Our target is 6,7-dimethyl-8-ribityllumazine synthase from green plants, an enzyme of riboflavin biosynthesis. The site is a stretch of helical surface where leucines sit among acidic side chains, next to a short, glycine-rich loop.

Here is the target sequence: MGNAGYVGSVTADKGMKFAVVVARFNSLVTKELLEGAIEVFERHGVNPPDVDVAWVPGSFELPVVAKAMAKSGKYEAVVCIGAVIQGATSHYDAVVSAVTSGVLHASTDSGVPVIFGVLTTDSLEQGLDRAGGKVGNKGGEAAATAIEMASLMKKLKAEGKA

And here is our starting design, a 66-residue minibinder: NIFEMYKQFPDDEEIRDYMEEAARVFEDFKRLGGPDTPAGRRAGRRNRIILLIALLLMQRRQAARQ

In silico complex, binder last:
Amino acid sequence: MGNAGYVGSVTADKGMKFAVVVARFNSLVTKELLEGAIEVFERHGVNPPDVDVAWVPGSFELPVVAKAMAKSGKYEAVVCIGAVIQGATSHYDAVVSAVTSGVLHASTDSGVPVIFGVLTTDSLEQGLDRAGGKVGNKGGEAAATAIEMASLMKKLKAEGKA
Amino acid sequence: NIFEMYKQFPDDEEIRDYMEEAARVFEDFKRLGGPDTPAGRRAGRRNRIILLIALLLMQRRQAARQ
């Protein structure tokens, strides 16, 4: 006989606060990702003042700020938004590796969900397509994940299991 | 004019796919109330993004002809 599972809600509880750390590099893409994230937060019950936005120069700078915000105790989850486009940077592999590892460690080290909302695409067009074009908006998907993870962690903590 | 540029790529399936999607989203924009509703404004933003992608592809194709 299996145990009942823990599943986070996709609707935010009253008073939940979120941080979004967004890279300015490739801002044509990243601002659309941010807009998607904000829209999803609002549609799912997060009041606009309860979403703090911090801009950083590039995707490489996302982890240090995300970790600091995660460790502050003020946020139920942190979303990292960036766009790493192979044709736009000469260090694509290095940046992708650094941001991927850094975001993971910001989350596991803080115990606060830090969501990887970073696009890694071959072209600007592919990035735009996933930032509100035909494919969808990865920023909005990241916000939905942040809400679900925040809710899951809250449930686990309430029962002393996290 | 994006429509005049589009005429220069009659056999380009990728460009056509984006232009057709933009047309579909524009019909959604009108049906959803255009700029006067939140849903209409979201459709309008999506329409502009898809048209921007199509324009960038056309510019890339045009540059490659040189």

The binder's third helix supplies most of the contacts, meeting target residues such as E32, E125, L128 and the loop around G133. Its second helix reaches the target's D129 and K134. Every structure and every change in binding we discuss is computed, and none is measured. Each candidate is made from the running best and compared with it.

## Candidate 1: Y18H and R46K

We begin with two replacements. Binder Y18, in helix 2, hydrogen-bonds to target D129 and rests against D129 and K134. Binder R46, in helix 3, hydrogen-bonds to the backbone of target G133.

Basically, Y18H with R46K pushes predicted binding nowhere much, so we keep the starting design. Histidine preserves the tyrosine's contacts, while lysine only grazes the loop. Both changes could be harmless, or they could cancel.

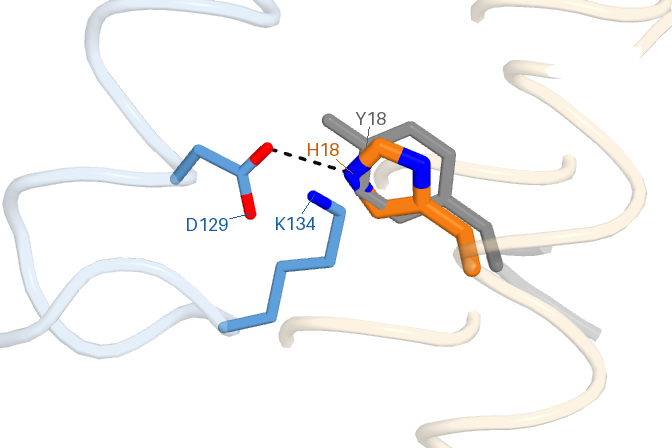
Y18H beside target D129 and K134, with the old side chain in gray, the new one in orange and target residues in blue. Each close-up shows one of several predicted models, with close polar atoms joined by dashes; some don't hold up in repeat predictions, and the text doesn't count them.

## Candidate 2: Y18H

Now take Y18H alone, changing just the ring that meets target D129 and K134.

In this binder, Y18H reduces predicted binding, and we drop it. The hydrogen bond and local packing survive, but binder I49 loses contact with target L128. Perhaps the smaller ring seats the binder less well, and R46K was compensating a moment ago.

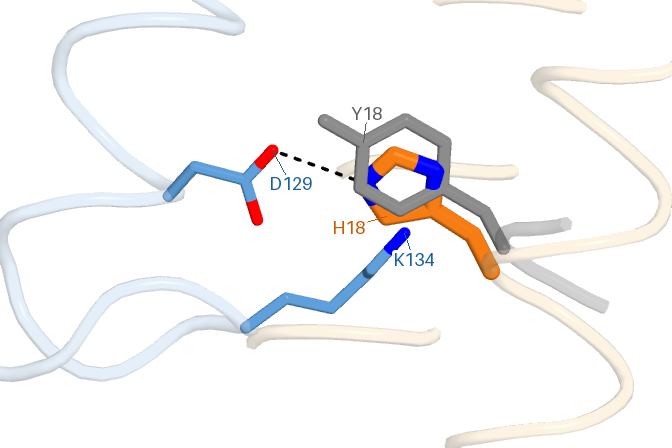
Y18H with target D129 and K134.

## Candidate 3: F26R and I53V

Binder F26, in helix 2, has no steady partner on the target. I53, in helix 3, lies against target E125, L128 and D129.

Now, when it comes to F26R with I53V, modelled binding gets better, and this becomes the running best. R26 stays out of the interface, and the smaller valine keeps E125 and L128 but releases D129. Elsewhere, binder R45 and I49 pick up target E35 and G133 respectively, while binder E21 loses its packing against K134. The helix may be settling differently, though we cannot credit either replacement alone.

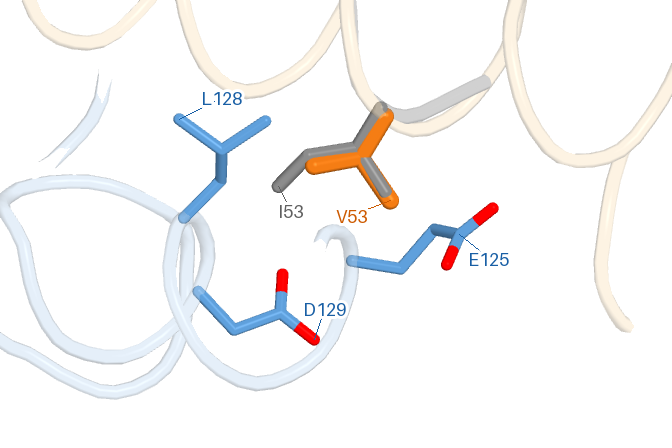
I53V with target E125, L128 and D129.

## Candidate 4: M5F

Over in binder helix 1, M5F puts an aromatic ring in place of a methionine that makes no lasting target contact.

Basically, M5F leaves computed binding about where it was, and we don't keep it. The phenylalanine finds no partner either, which is probably why so little happens.

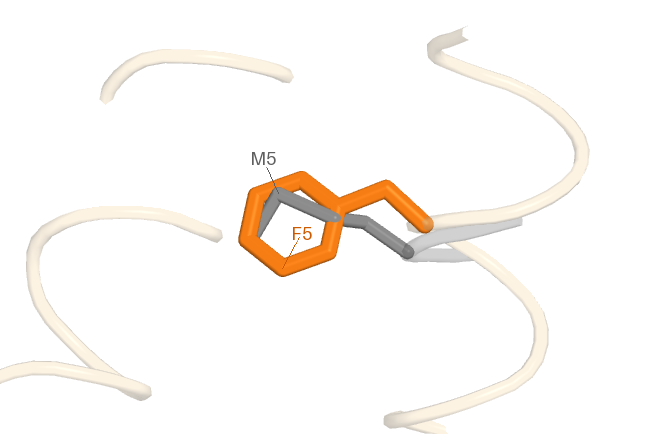
M5F, with no target residue near enough to draw.

## Candidate 5: I49M

Back in helix 3, I49M changes a side chain nestled against target E32, L128, G132 and G133.

In this binder, I49M lowers expected binding, so isoleucine stays. Methionine touches the same residues, so the contacts don't explain the loss. One possibility is that a flexible chain pays more to hold still than a branched one does.

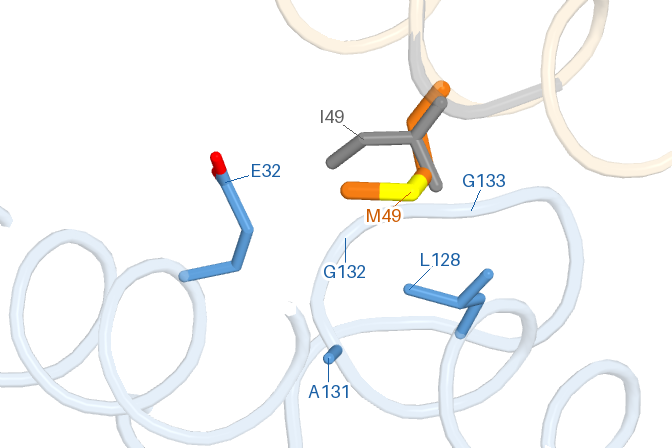
I49M among target E32, L128 and A131 through G133.

## Candidate 6: L57Q

Further along that helix, L57Q puts a polar amide where leucine leans on target E125.

When it comes to L57Q, predicted binding gets worse, and we keep leucine. Glutamine hardly reaches E125. Remember that glutamate has a nonpolar stem beneath its charge, and leucine may cover that stem better.

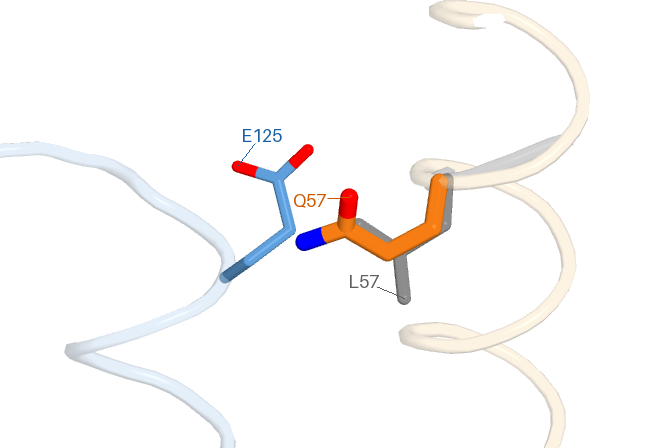
L57Q with target E125.

## Candidate 7: R46K

Here is R46K by itself, replacing the arginine that hydrogen-bonds to the backbone of target G133.

Basically, R46K pushes modelled binding upward, and it joins the running best. Lysine gives up the hydrogen bond and lies against G133 instead. Glycine leaves the backbone accessible, and a slimmer side chain may fit there more comfortably. That also agrees with the compensation we suspected earlier.

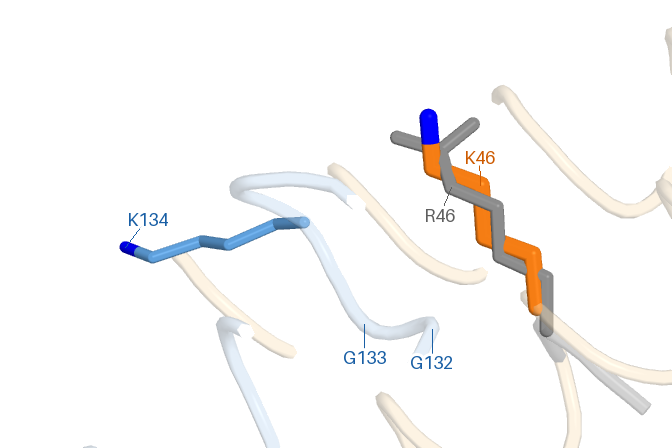
R46K beside target G132, G133 and K134.

## Candidate 8: R45L

Next door, R45L exchanges a charge for a hydrophobic group. In the running best, this arginine only brushes target E35 and E39.

In this binder, R45L sharply reduces predicted binding, and we discard it. The binder adopts a different pose, with leucine against target G87 and A88. So a positive charge near those glutamates may help orient the helix, even with little direct contact.

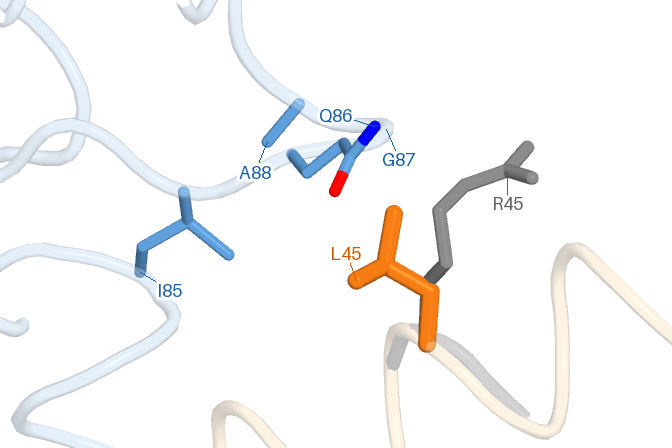
R45L near target I85 through A88, with the old binder laid onto the new pose.

## Candidate 9: R48K

Binder R48, also in helix 3, currently forms a salt bridge with target E32. R48K keeps the charge on a shorter side chain.

Now, with R48K, computed binding stays about where it was, and the running best is unchanged. Lysine holds no steady target contact, which suggests this particular bridge is dispensable.

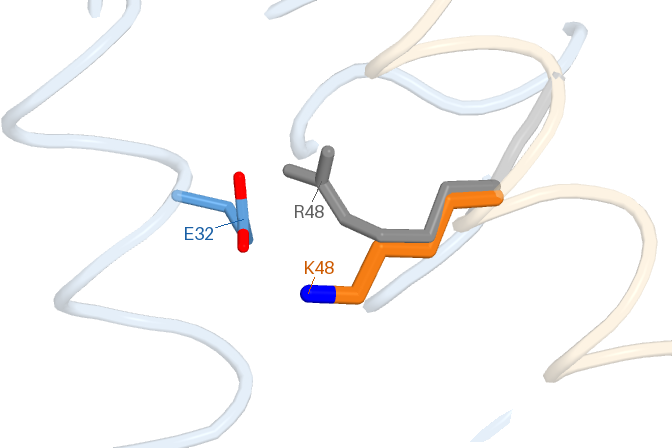
R48K with target E32.

## Candidate 10: R45L and R48K

What about R45L and R48K together? We are changing both the arginine near target E35 and E39 and the one bridging to E32.

Basically, the pair pushes predicted binding far downward, and neither is kept. The pose changes again: L45 meets target G87 and A88, while K48 bridges to target E125 and touches L128. Given the single replacements, R45L is the likely cause, and a new salt bridge doesn't rescue it.

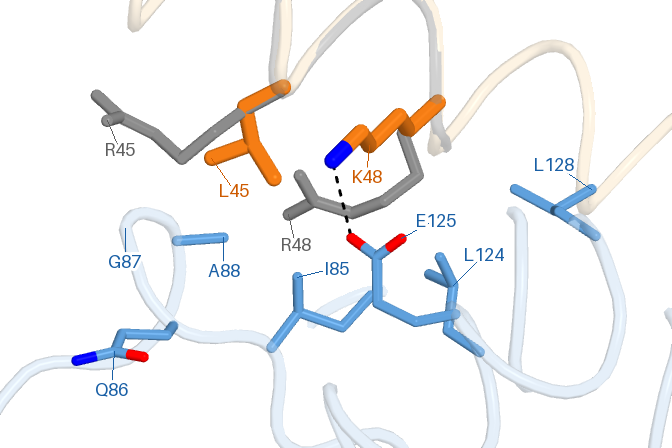
R45L and R48K near target I85 through A88, L124, E125 and L128, with the old binder laid onto the new pose.

## Candidate 11: R60K

Toward the end of helix 3, R60K replaces an arginine that forms a salt bridge with target E125.

In this binder, R60K boosts modelled binding, and we carry it forward. Lysine retains the bridge and also packs against the glutamate. Its length plausibly suits this gap, allowing charge pairing and close contact at once.

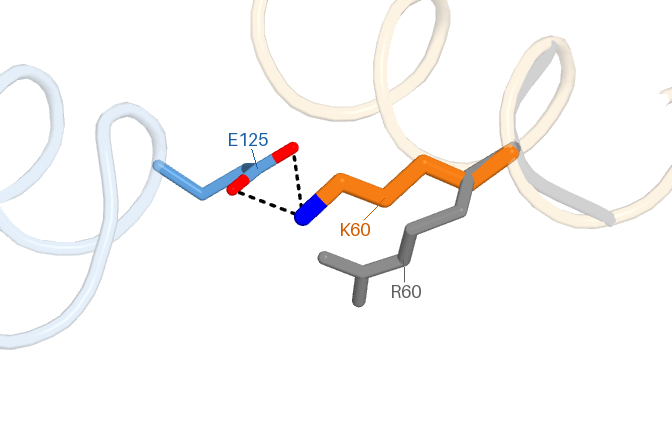
R60K with target E125.

## Candidate 12: A43L

A43L adds bulk at a helix 3 position where alanine has no regular contact with the target.

When it comes to A43L, expected binding is essentially unchanged, so alanine remains. Leucine doesn't engage the target either, and presumably the extra surface has nothing there to cover.

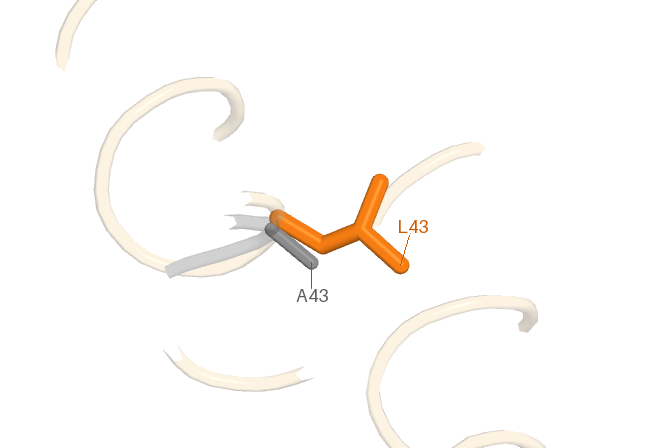
A43L, with no target residue close enough to show.

## Candidate 13: Y18M and L52I

Y18M replaces the tyrosine at target D129 and K134. L52I reshapes a helix 3 leucine that sits against target L28 and L128.

Basically, these two drive predicted binding steeply downward, and we drop both. Methionine loses the hydrogen bond and just skims K134, while isoleucine scarcely meets L128. Binder R45 also loses the packing and salt bridge it now has with target E35. Several patches seem to loosen, and we can't divide the loss between the replacements.

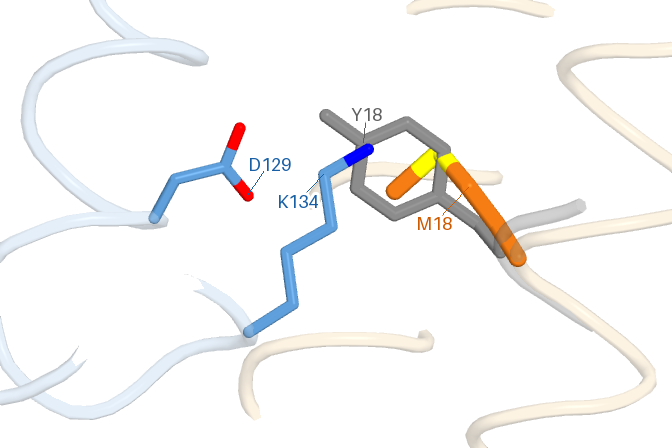
Y18M with target D129 and K134.

## Candidate 14: I49R and I50M

Now consider I49R with I50M. Binder I49 contacts target E32, L128, G132 and G133, and its neighbor I50 covers G133 and K134.

In this binder, the pair greatly reduces computed binding and is set aside. The binder can't be placed reliably, so we have no new contacts to read. A long, charged arginine may fit poorly in the isoleucine's space, but I50M could contribute too.

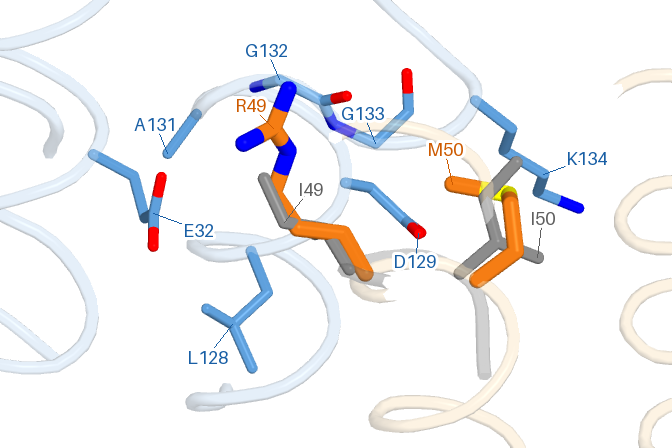
I49R and I50M laid onto the earlier design's pose, near target E32, L128, D129 and A131 through K134.

## Candidate 15: Y18A

Y18A puts a methyl group in place of the side chain that hydrogen-bonds to target D129 and lies against K134.

Now, when it comes to Y18A, predicted binding gets much worse, and tyrosine stays. Alanine has no steady contact, and although binder R45 gains a bridge to target E39 and binder V53 reaches D129, that isn't enough. Taken with histidine, this suggests the position benefits from tyrosine's full size as well as its hydrogen bond.

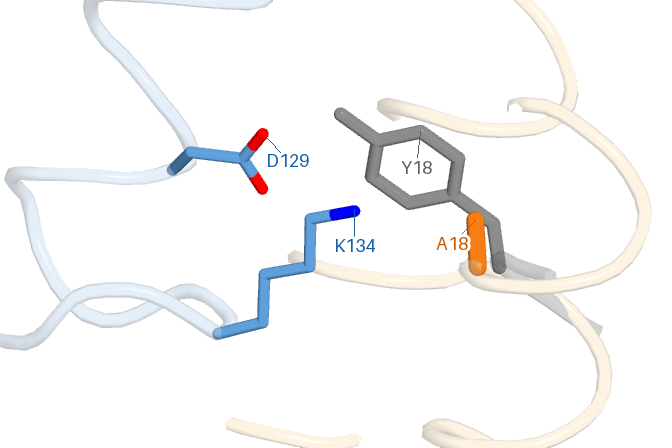
Y18A with target D129 and K134.

## Candidate 16: E21I and K60M

E21I and K60M make two charged positions nonpolar. Binder E21, in helix 2, lightly touches target K134, while K60 packs and pairs with target E125.

Basically, the combination sends modelled binding far downward, and we leave it behind. No dependable pose emerges. Losing the charge that both arginine and lysine offered E125 is a plausible reason, though E21I is never tested separately.

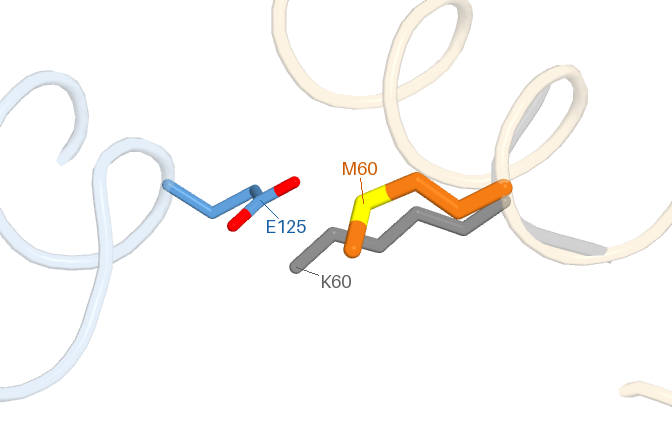
K60M beside target E125, with the variant laid onto the earlier design's pose.

## Candidate 17: R48W

R48W brings a large aromatic ring to the binder position that bridges to target E32.

In this binder, R48W weakens predicted binding, so we keep arginine. Tryptophan makes no lasting target contact. But lysine also lost the bridge without a clear cost, so added bulk or the missing positive charge is the likelier explanation.

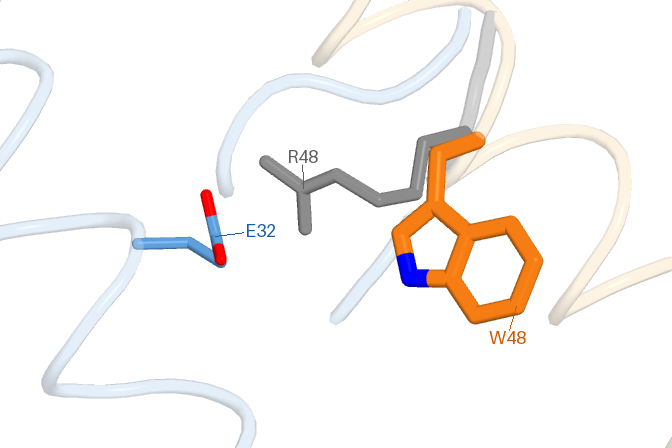
R48W with target E32.

## Candidate 18: E4D and I49R

E4D shortens a helix 1 side chain with no steady target contact. I49R again replaces the isoleucine against target E32, L128, G132 and G133.

With E4D and I49R, expected binding gets much worse, and the running best stands. Once more, the binder's placement is uncertain. Both candidates containing I49R behave this way, which points toward the arginine without isolating it.

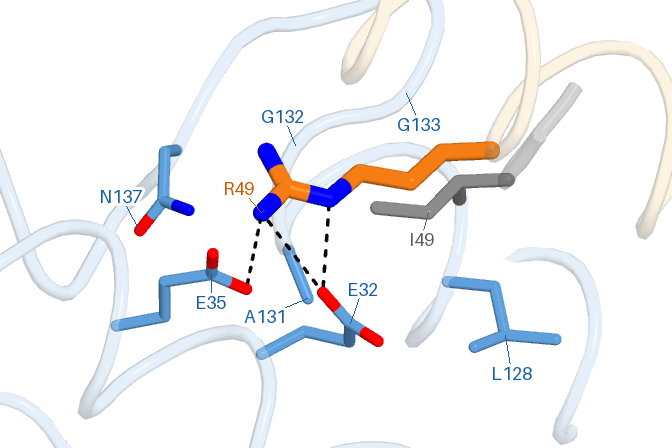
I49R with target E32, E35, L128, A131 through G133 and N137.

## What this target wants

The overall best is candidate 11, carrying F26R, R46K, I53V and R60K. Its predicted binding is far better than the starting design's, and its interface is modelled with confidence.

Here is its sequence: NIFEMYKQFPDDEEIRDYMEEAARVREDFKRLGGPDTPAGRRAGRKNRIILLVALLLMQKRQAARQ

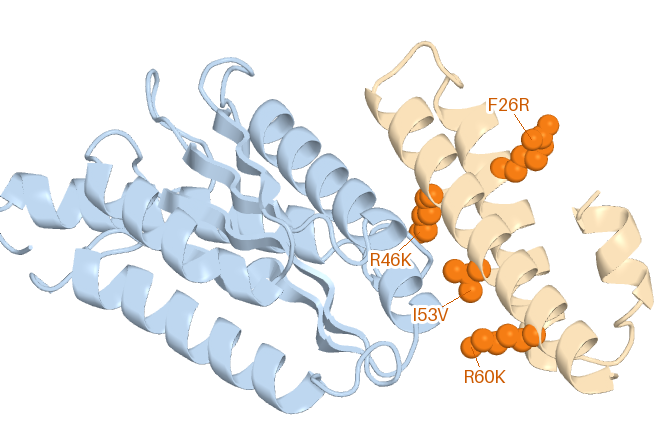
The final complex, with the target in pale blue, the binder in pale orange and the side chains changed from the start as orange spheres.

So what do the predictions favor? At the center, they favor an aliphatic face on binder helix 3, made of I49, I50, L52, V53, L56 and L57, covering the target's leucines, glutamate stems and glycine-rich loop. Isoleucine does better than methionine at 49, and leucine better than glutamine at 57. Valine at 53 is supported only together with F26R. From helix 2, they favor tyrosine at 18, reaching target D129 and K134.

Around that center, they favor positive side chains. Binder R42 and R45 pair with target E39 and E35, and lysine is preferred to arginine at 46, against G133, and at 60, against E125. Position 48 accepts either arginine or lysine.

The predictions argue against shrinking binder Y18, putting leucine at 45 or putting tryptophan at 48. From paired replacements only, they also caution against arginine at 49 and removing the charge at 60. Extra bulk at binder positions 5 and 43, which don't engage the target, brings no predicted gain.